User: The target is the hydrogenase maturation factor HypA from Lachnospiraceae.

Target sequence: MHELGIVFHIAKKVESIAVENHVSHVAKVVLEIGEVSTVVPSYLEDCWKWKCTKSGILKDCALEIEMIPAVTFCEDCEKTYGTVEHGKTCPYCGSEHTYLVQGNEHTIKEIVVYEEDRDDNVDEKAENHALEEIEHEDNGAMPIAEETSKKAESFEE

Starting binder: QDEWEFNGGVLRYYEDDNVLILAFRLEDNTFRLRIIEFTDDLSDEVLRRAAEAFEEFLRERRR

Modelled complex:
């Protein structure tokens, strides 16, 4: 995979998300890059720097790369193992019925924006959905919506 | 398009794109958009990943 092609793809997605969220500038993009993705981080960073000179939304946008270790799952013994060390063959049972669980990523994890570069007034339509009573449809791990959602600001302390 | 509020953040579901975006405001005058893409329906596993991202954000805010 070519780092410049990845940068064009990522930049297009970031710009689309920025426009949809009424963001005029993006301060930083955090990427997840897999250990076995064959991406060279320094080349990706160079391509990113160049791409940012061509985009007003991405002008001076920093790139942060988080490397993701490669992990493989064996369907026969239901254990995981390090992909680089053992490849497609399970070290526990010798099975080849295995698949990569993680380690081939080049995905956007997070976009960072300064407050002054976001238009809160236009975002009120999306916030109106957040201000509406939210149904309690979460399944376990999600917070209970009634009291918690109305008290979102009270947590920061 | 469903939305959920958490302490200090908002979760938005973009059904047409199979994307959840968690939007968090931090004390350093930044606004963070955490993106969770998935290939299937909005499942308990996807929501668990969102909850983990939210907990990660809360830990960062306390630092």
């Amino acid at each position: 995979m070519h780092e410049l092609g990845i940068v064009f793809h990522i930049a297009k997605k970031v710009e689309s998300i920025a426009v949809e969220n009424h963001v005029s500038h993006v301060a930083k993009v955090v990427l997840e890059i897999g250990e076995v993705s064959t991406v060279v981080p320094s080349y990706l960073e160079d391509c990113w720097k160049w791409k940012c000179t061509k985009s007003g939304i991405l002008k001076d946008c920093a790139l942060e790369i988080e490397m993701i270790p490669a992990v493989t799952f064996c369907e026969d013994c239901e254990k995981t193992y390090g992909t680089v060390e053992h490849g497609k063959t399970c070290p526990y049972c010798g099975s080849e019925h295995t698949y990569l669980v993680q380690g081939n990523e080049h995905t956007i994890k997070e976009i960072v924006v300064y407050e002054e570069d976001r238009d809160d007034n236009v975002d009120e339509k999306a916030e109106n959905h957040a201000l509406e009573e939210i149904e309690h449809e979460d399944n376990g791990a999600m917070p209970i919506a009634e009291e918690t959602s109305k008290k979102a600001e009270s947590f920061e302390e | 398009q469903d939305e959920w509020e958490f302490n200090g953040g908002v979760l938005r579901y973009y059904e047409d794109d199979n994307v959840l975006i968690l939007a968090f405001r931090l004390e350093d005058n930044t606004f963070r958009l955490r993106i969770i893409e998935f290939t299937d329906d909005l499942s308990d596993e996807v929501l668990r990943r969102a909850a983990e991202a939210f907990e990660e954000f809360l830990r960062e805010r306390r630092r």

Reply: All the structures and binding effects discussed here come from computation, not measurement.

User: Would you expect swapping binder Arg34 to Lys to loosen the hold on the target?

Reply: Yes, the predicted hold loosens, so the parent, the best design so far, stays. Arg34, on the binder's fourth strand, forms a salt bridge with target Glu110 and lies against the like-charged Lys109. Lysine keeps the charge but offers less reach and fewer hydrogen bonds. That may matter, though the variant cannot be placed reliably enough to tell.

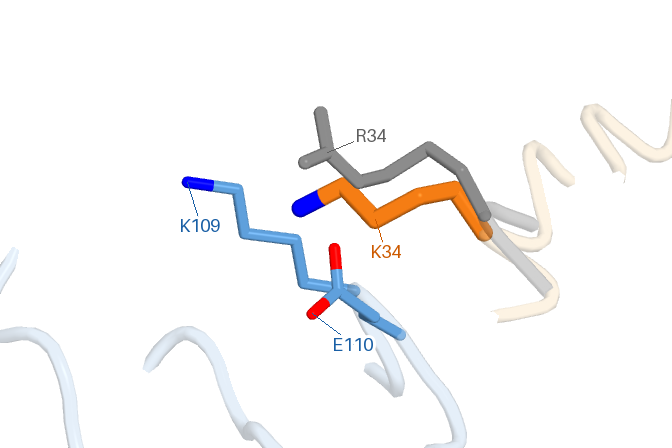
Arg34 to Lys overlaid on the parent's pose, with the old side chain gray, the new one orange, and target Lys109 and Glu110 blue. These views use one predicted model apiece and draw its polar contacts as dashes; the text goes by what most predictions agree on, which may be fewer bonds.

User: If we swap Val19 to Met, does the binder hold on any differently?

Reply: Yes, it is predicted to hold better, and this becomes the parent. Val19, on the third strand, has no consistent target contact. The longer methionine just grazes target Lys13 as the binder repositions, a light touch that hardly explains the gain alone.

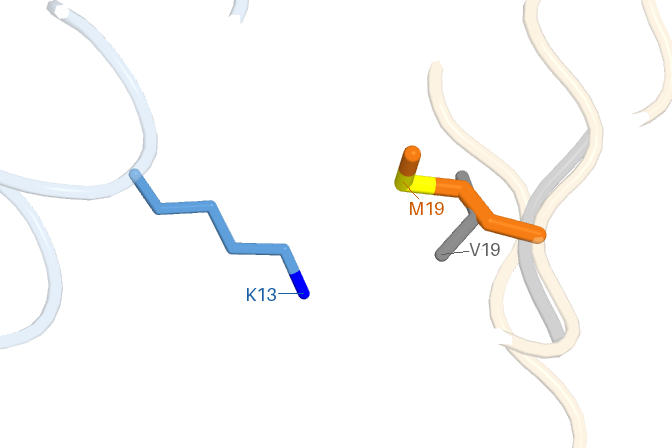
Val19 to Met beside target Lys13, with the old binder overlaid on the new pose.

User: Do Ala23 to Pro, Asn29 to Lys and Arg32 to Lys together enhance binding?

Reply: No, predicted binding falls sharply, with no dependable placement, and the parent stays. In the parent, Asn29 pairs backbones with target Glu115, while Arg32 bridges to Glu110 and rests against Val112. Ala23 makes no lasting contact, but proline lacks a backbone NH and could disrupt the third strand. The effects cannot be separated here.

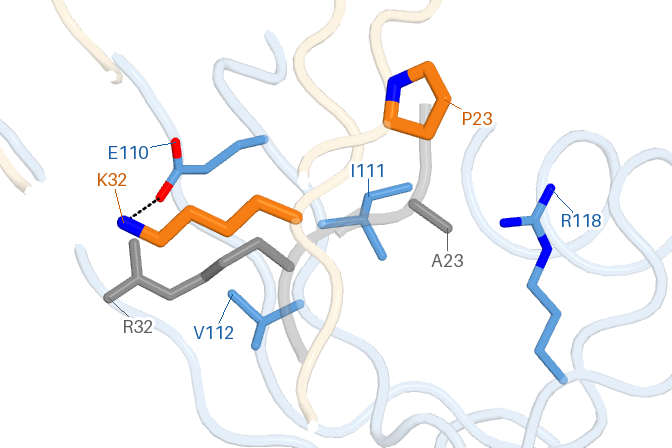
Arg32 to Lys and Ala23 to Pro, with target Glu110, Ile111, Val112 and Arg118.

User: Would you expect Asn7 to Gln, Arg12 to Gly and Glu37 to Leu to loosen the hold?

Reply: Yes, greatly: the prediction finds no convincing arrangement, so we keep the parent. Leucine cannot make Glu37's salt bridge with target Lys13. Arg12 only brushes target Glu20, but glycine may destabilize the second strand. Asn7 sits in a loop without stable target contact. Any of them could contribute.

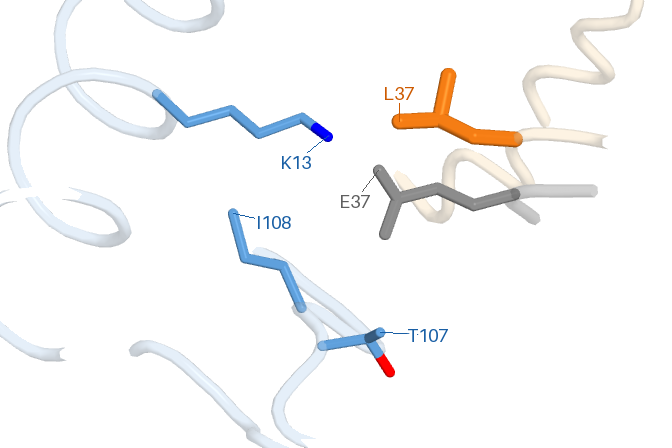
Glu37 to Leu on the parent's pose, near target Lys13, Thr107 and Ile108.

User: With Glu5 to Arg, Phe31 to Met and Leu33 to Thr, does the hold change?

Reply: Yes, the modelled hold is far weaker, and the swaps are dropped. Phe31 and Leu33 pair backbones with target Val113 and Ile111, extending the target's sheet. Their side chains meet Arg118, and Asn21 and Ile111, respectively. Small, polar threonine may leave a gap, but no trustworthy structure confirms that. Glu5 has no regular target partner.

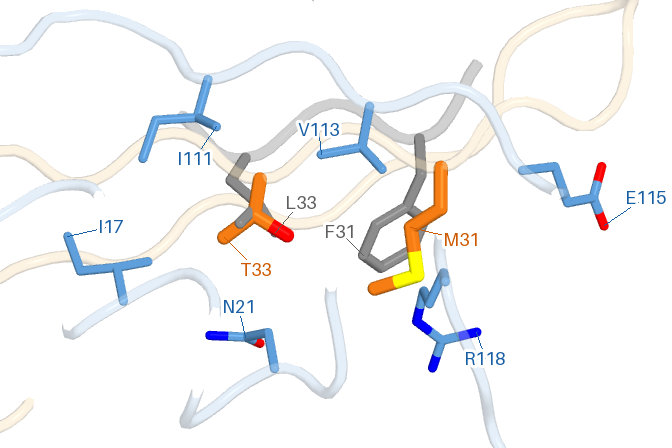
Phe31 to Met and Leu33 to Thr on the parent's pose, with target Ile17, Asn21, Ile111, Val113 and Arg118.

User: Does Thr30 to Ile enhance binding?

Reply: No, it greatly reduces predicted binding, and the parent stands. Thr30, in the paired strand, nestles against target Val112 and Tyr114. Isoleucine looks suited to such neighbors, yet the binder finds no reliable position. Perhaps the extra bulk fits poorly or the hydroxyl is missed.

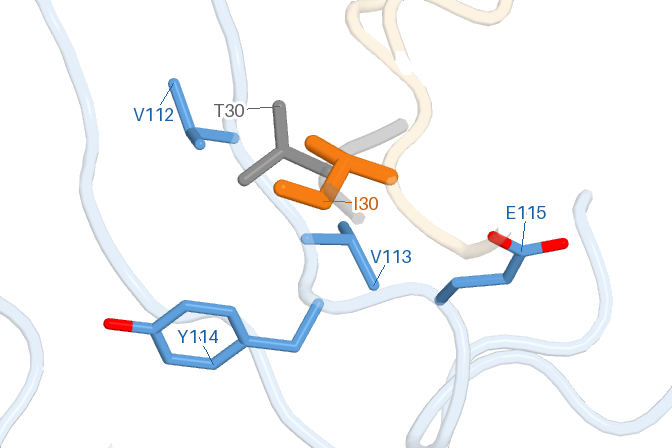
Thr30 to Ile on the parent's pose, facing target Val112 through Glu115.

User: Would you expect Gln1 to Phe to loosen the hold?

Reply: Yes, it loosens in the prediction, so the swap is discarded. Gln1, at the binder's tip, has no settled contact. Phenylalanine skims target Glu20, the binder moves, and its Arg12 gains a hydrogen bond to target Asn21. These contacts don't explain the loss.

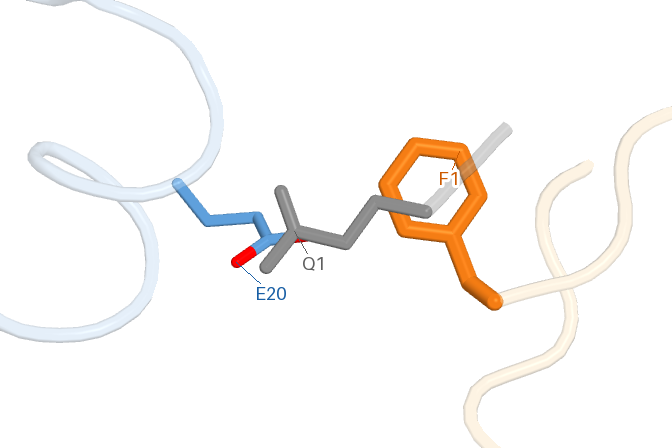
Gln1 to Phe near target Glu20.

User: If we swap Leu33 to Phe and Ile35 to Val, does the binder hold on differently?

Reply: Yes, the computed hold improves, giving a new parent. Phe33 keeps leucine's contacts with target Asn21 and Ile111 and also reaches Ile17, Val23 and Val113. Val35 meets Ile108 instead of Ile17, Glu110 and Ile111. Both keep their backbone pairing, although binder Glu37 loses its bridge to target Lys13. The ring plausibly fills the hydrophobic space between the target's helix and strand, with valine making room, but neither swap is tested alone.

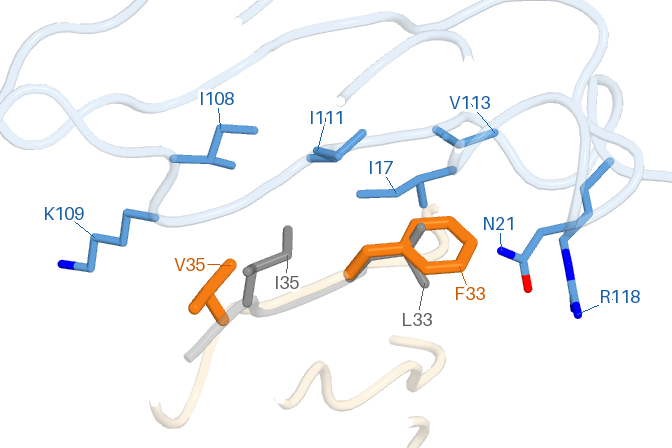
Leu33 to Phe and Ile35 to Val among target Ile17, Asn21, Ile108, Lys109, Ile111 and Val113.

User: Do Trp4 to Phe and Asn29 to Lys enhance binding?

Reply: No, they reduce predicted binding and are not kept. Neither residue at position 4 steadily touches the target, and Lys29 preserves the backbone bond to target Glu115. The binder shifts, bringing its Arg12 near the like-charged target Arg118 and taking its Phe38 off target Thr107. That may be the cost, though which swap causes it is unclear.

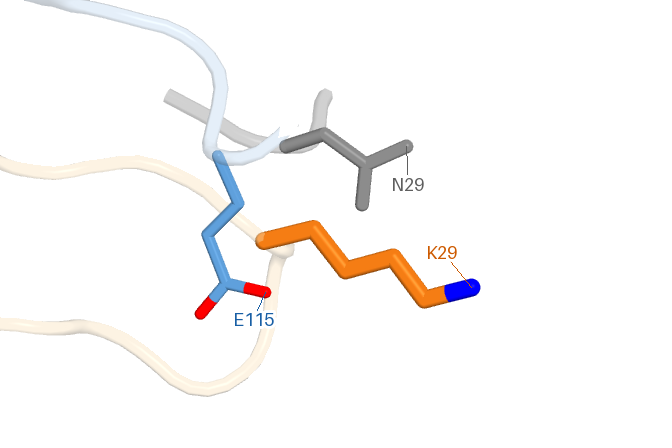
Asn29 to Lys beside target Glu115.

User: Would you expect Arg12 to Lys, Phe31 to Lys and Phe33 to Ser to loosen the hold?

Reply: Yes, the predicted hold weakens drastically, with no credible complex, and the parent remains. Serine probably leaves Phe33's hydrophobic space empty, and Lys31 would put positive charge where phenylalanine meets target Arg118. Lys12 might preserve Arg12's current salt bridge with target Glu20, but that cannot be checked.

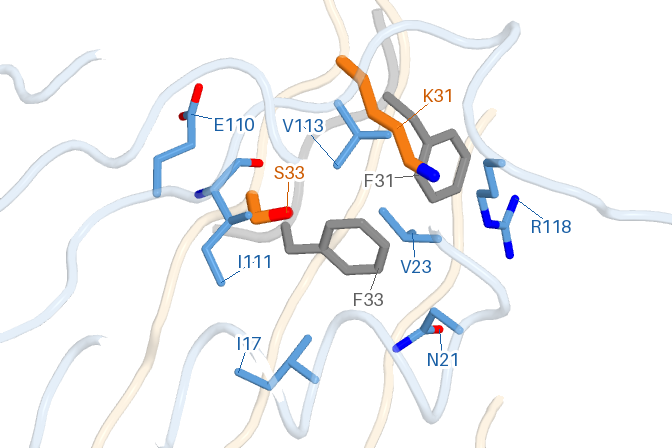
Phe33 to Ser and Phe31 to Lys on the parent's pose, with target Ile17, Val23, Ile111, Val113 and Arg118.

User: With Gln1 to Val, Arg12 to Tyr and Phe31 to Met, is the hold any different?

Reply: Yes, it is modelled as weaker, so the parent stays. Tyr12 gives up the salt bridge to target Glu20 and only grazes Asn21. Met31 retains the contacts with target Val113 and Arg118, and position 1 stays uninvolved. The missing bridge is one possible cause, but contacts elsewhere rearrange too.

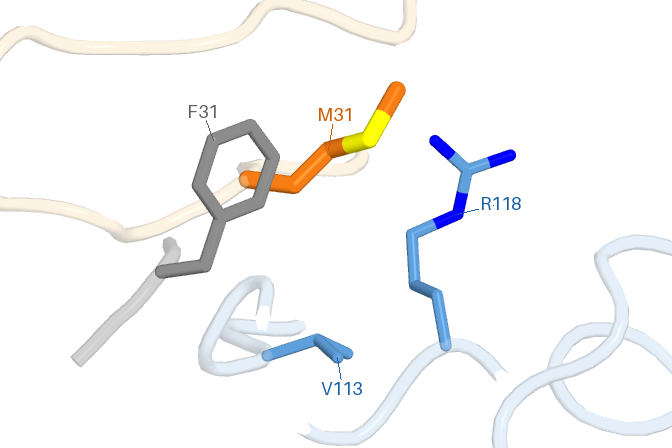
Phe31 to Met with target Val113 and Arg118.

User: Does Asp2 to Tyr enhance binding?

Reply: No, predicted binding is about the same, and the parent is retained. Asp2, in the opening loop, faintly touches target Phe155, while tyrosine finds no lasting partner. The binder sits differently, but that touch appears dispensable.

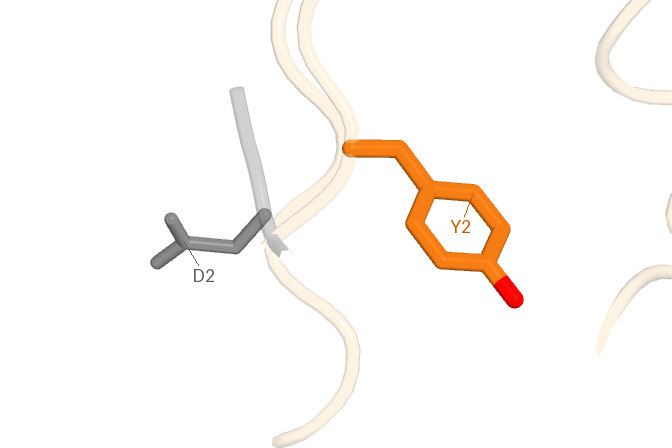
Asp2 to Tyr, with the old binder overlaid on the new pose and no target residue close enough to draw.

User: Would you expect Asp2 to Glu and Arg34 to His to loosen the hold?

Reply: Yes, the computed hold is much looser, and both are dropped. Glu2 loses the faint touch on target Phe155. Shorter, mostly neutral histidine leans on target Lys109 and loses arginine's bridge to Glu110. Since position 2 tolerates tyrosine and position 34 also suffers with lysine, losing Arg34 is the likelier cause.

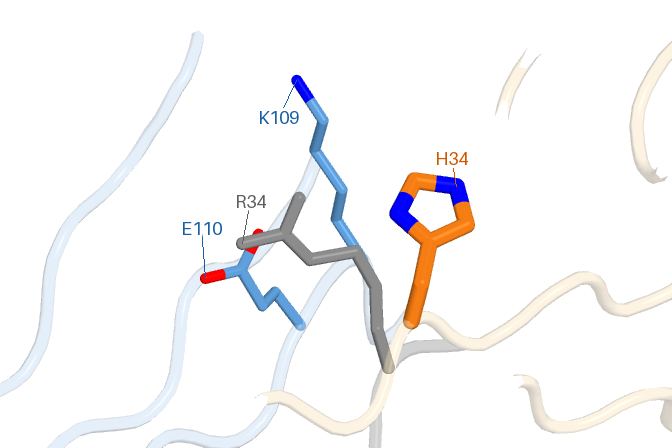
Arg34 to His near target Lys109 and Glu110, with the old binder overlaid on the new pose.

User: If we swap Arg12 to His, Phe31 to Thr and Phe33 to Trp, does the hold change?

Reply: Yes, it is predicted to be far weaker, with no reliable binding position, so we keep the parent. Histidine probably cannot maintain the bridge to target Glu20, threonine offers Arg118 less surface, and tryptophan may overfill the space by Ile17 and Ile111. None is singled out.

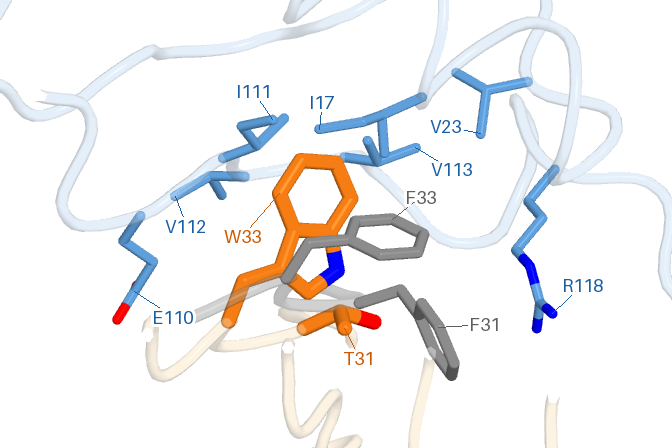
Phe33 to Trp and Phe31 to Thr on the parent's pose, with target Ile17, Val23, Ile111, Val113 and Arg118.

User: Does Asp17 to Tyr enhance binding?

Reply: Yes, it enhances predicted binding and becomes the parent. Asp17, in a loop, rests against target Lys13. Tyrosine keeps that contact and extends along the helix to lie against Ser16 and hydrogen-bond with it. A broad ring with a polar tip seems to suit this surface better than a short acid.

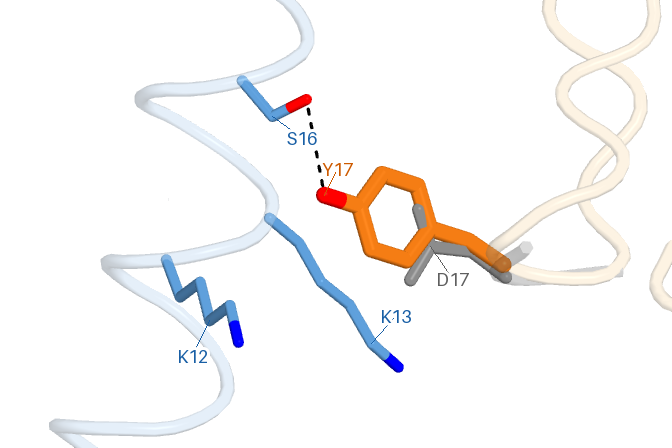
Asp17 to Tyr by target Lys12, Lys13 and Ser16, with the old binder overlaid on the new pose.

User: Would you expect Arg25 to Asn, Asn29 to Lys and Thr39 to Asp to loosen the hold?

Reply: No, the predicted hold tightens, and all three carry forward. Asn25 replaces a salt bridge to target Glu115 with a hydrogen bond, Lys29 keeps the backbone pairing there, and position 39 still lacks a steady contact. As the binder resettles, its Glu37 regains the bridge to target Lys13, Met19 presses against that lysine, and Arg34 moves from target Glu110 toward Lys109. The gain may lie in this overall fit; Lys29 also appears in weaker variants.

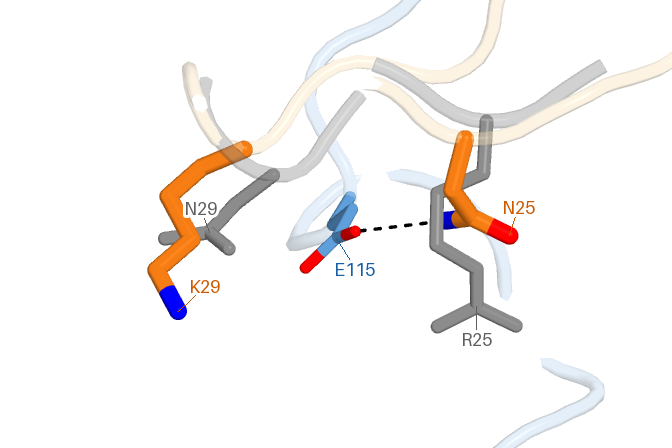
Asn29 to Lys and Arg25 to Asn around target Glu115, with the old binder overlaid on the new pose.

User: If we swap Arg32 to Lys alone, does the binder hold on any differently?

Reply: Yes, the modelled hold drops steeply, so the parent stays. Lysine still bridges to target Glu110 and touches Val112. But the binder shifts, and its helix loses contacts: Phe57 leaves target Lys109 and Glu110, and Arg61 loses its bridge to Glu110. Arginine's shape may support that arrangement in a way charge alone cannot.

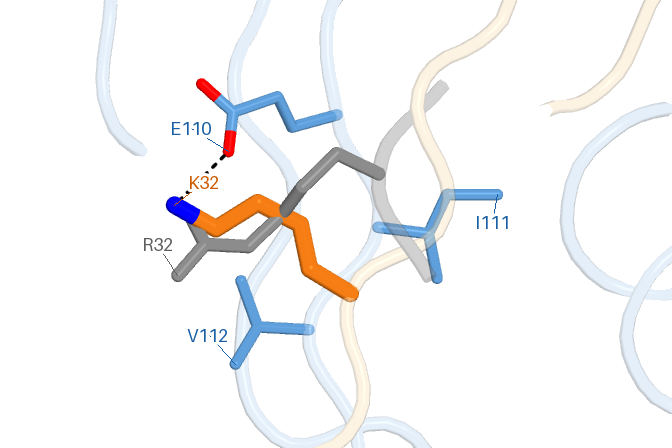
Arg32 to Lys with target Glu110, Ile111 and Val112.

User: Do Asp16 to Met, Arg32 to Lys and Asp44 to Glu enhance binding?

Reply: No, predicted binding is much reduced, and the parent stays. Positions 16 and 44 make no consistent target contact before or after. Lys32 keeps the bridge to target Glu110 but leaves Val112. Binder Thr30 also leaves Val112, Asn25 loses its bond to target Glu115, and Phe57 slips off target Lys109. Lys32 is the likely cause, given its effect alone.

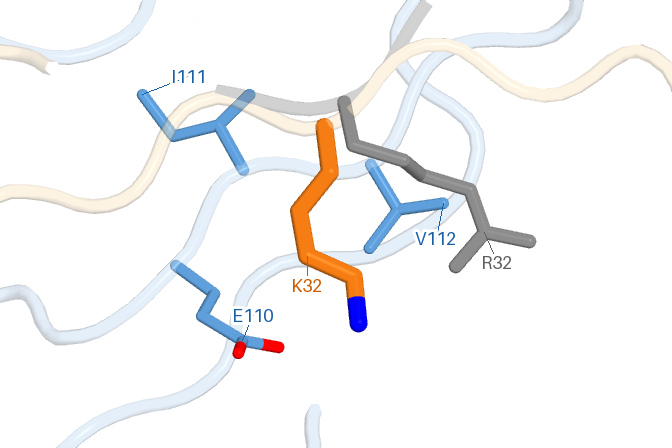
Arg32 to Lys by target Glu110, Ile111 and Val112, with the old binder overlaid on the new pose.

User: Which design is best overall, and what does this target want?

Reply: The current parent, predicted to bind far better than the start, with a confidently modelled interface. It carries Asp17 to Tyr, Val19 to Met, Arg25 to Asn, Asn29 to Lys, Leu33 to Phe, Ile35 to Val and Thr39 to Asp.

Final binder: QDEWEFNGGVLRYYEDYNMLILAFNLEDKTFRFRVIEFDDDLSDEVLRRAAEAFEEFLRERRR

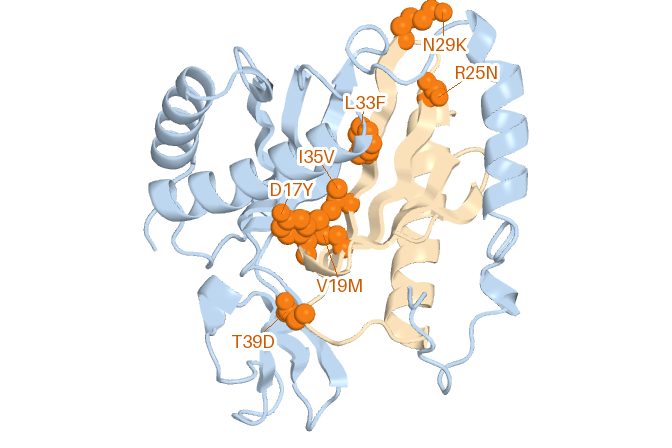
The final complex, with the target pale blue, the binder pale orange and side chains that differ from the start as orange spheres.

The predictions favor a binder strand whose positions 29, 31, 33 and 35 pair backbones with target Glu115, Val113, Ile111 and Lys109. Along it, they favor threonine at 30, phenylalanine at 31 against target Arg118, and phenylalanine at 33 with valine at 35 over the hydrophobic patch. Arginine is preferred at 32 and 34, with binder Phe57 and Arg61 joining them around target Lys109 and Glu110. Against the target's helix, they favor Tyr17 reaching Ser16, and Met19 and an acidic Glu37 meeting Lys13.

They disfavor lysine for either strand arginine, and isoleucine at 30. Less certainly, since these come in combined swaps, they disfavor small polar residues or tryptophan at 33, and replacing Phe31 or Arg12.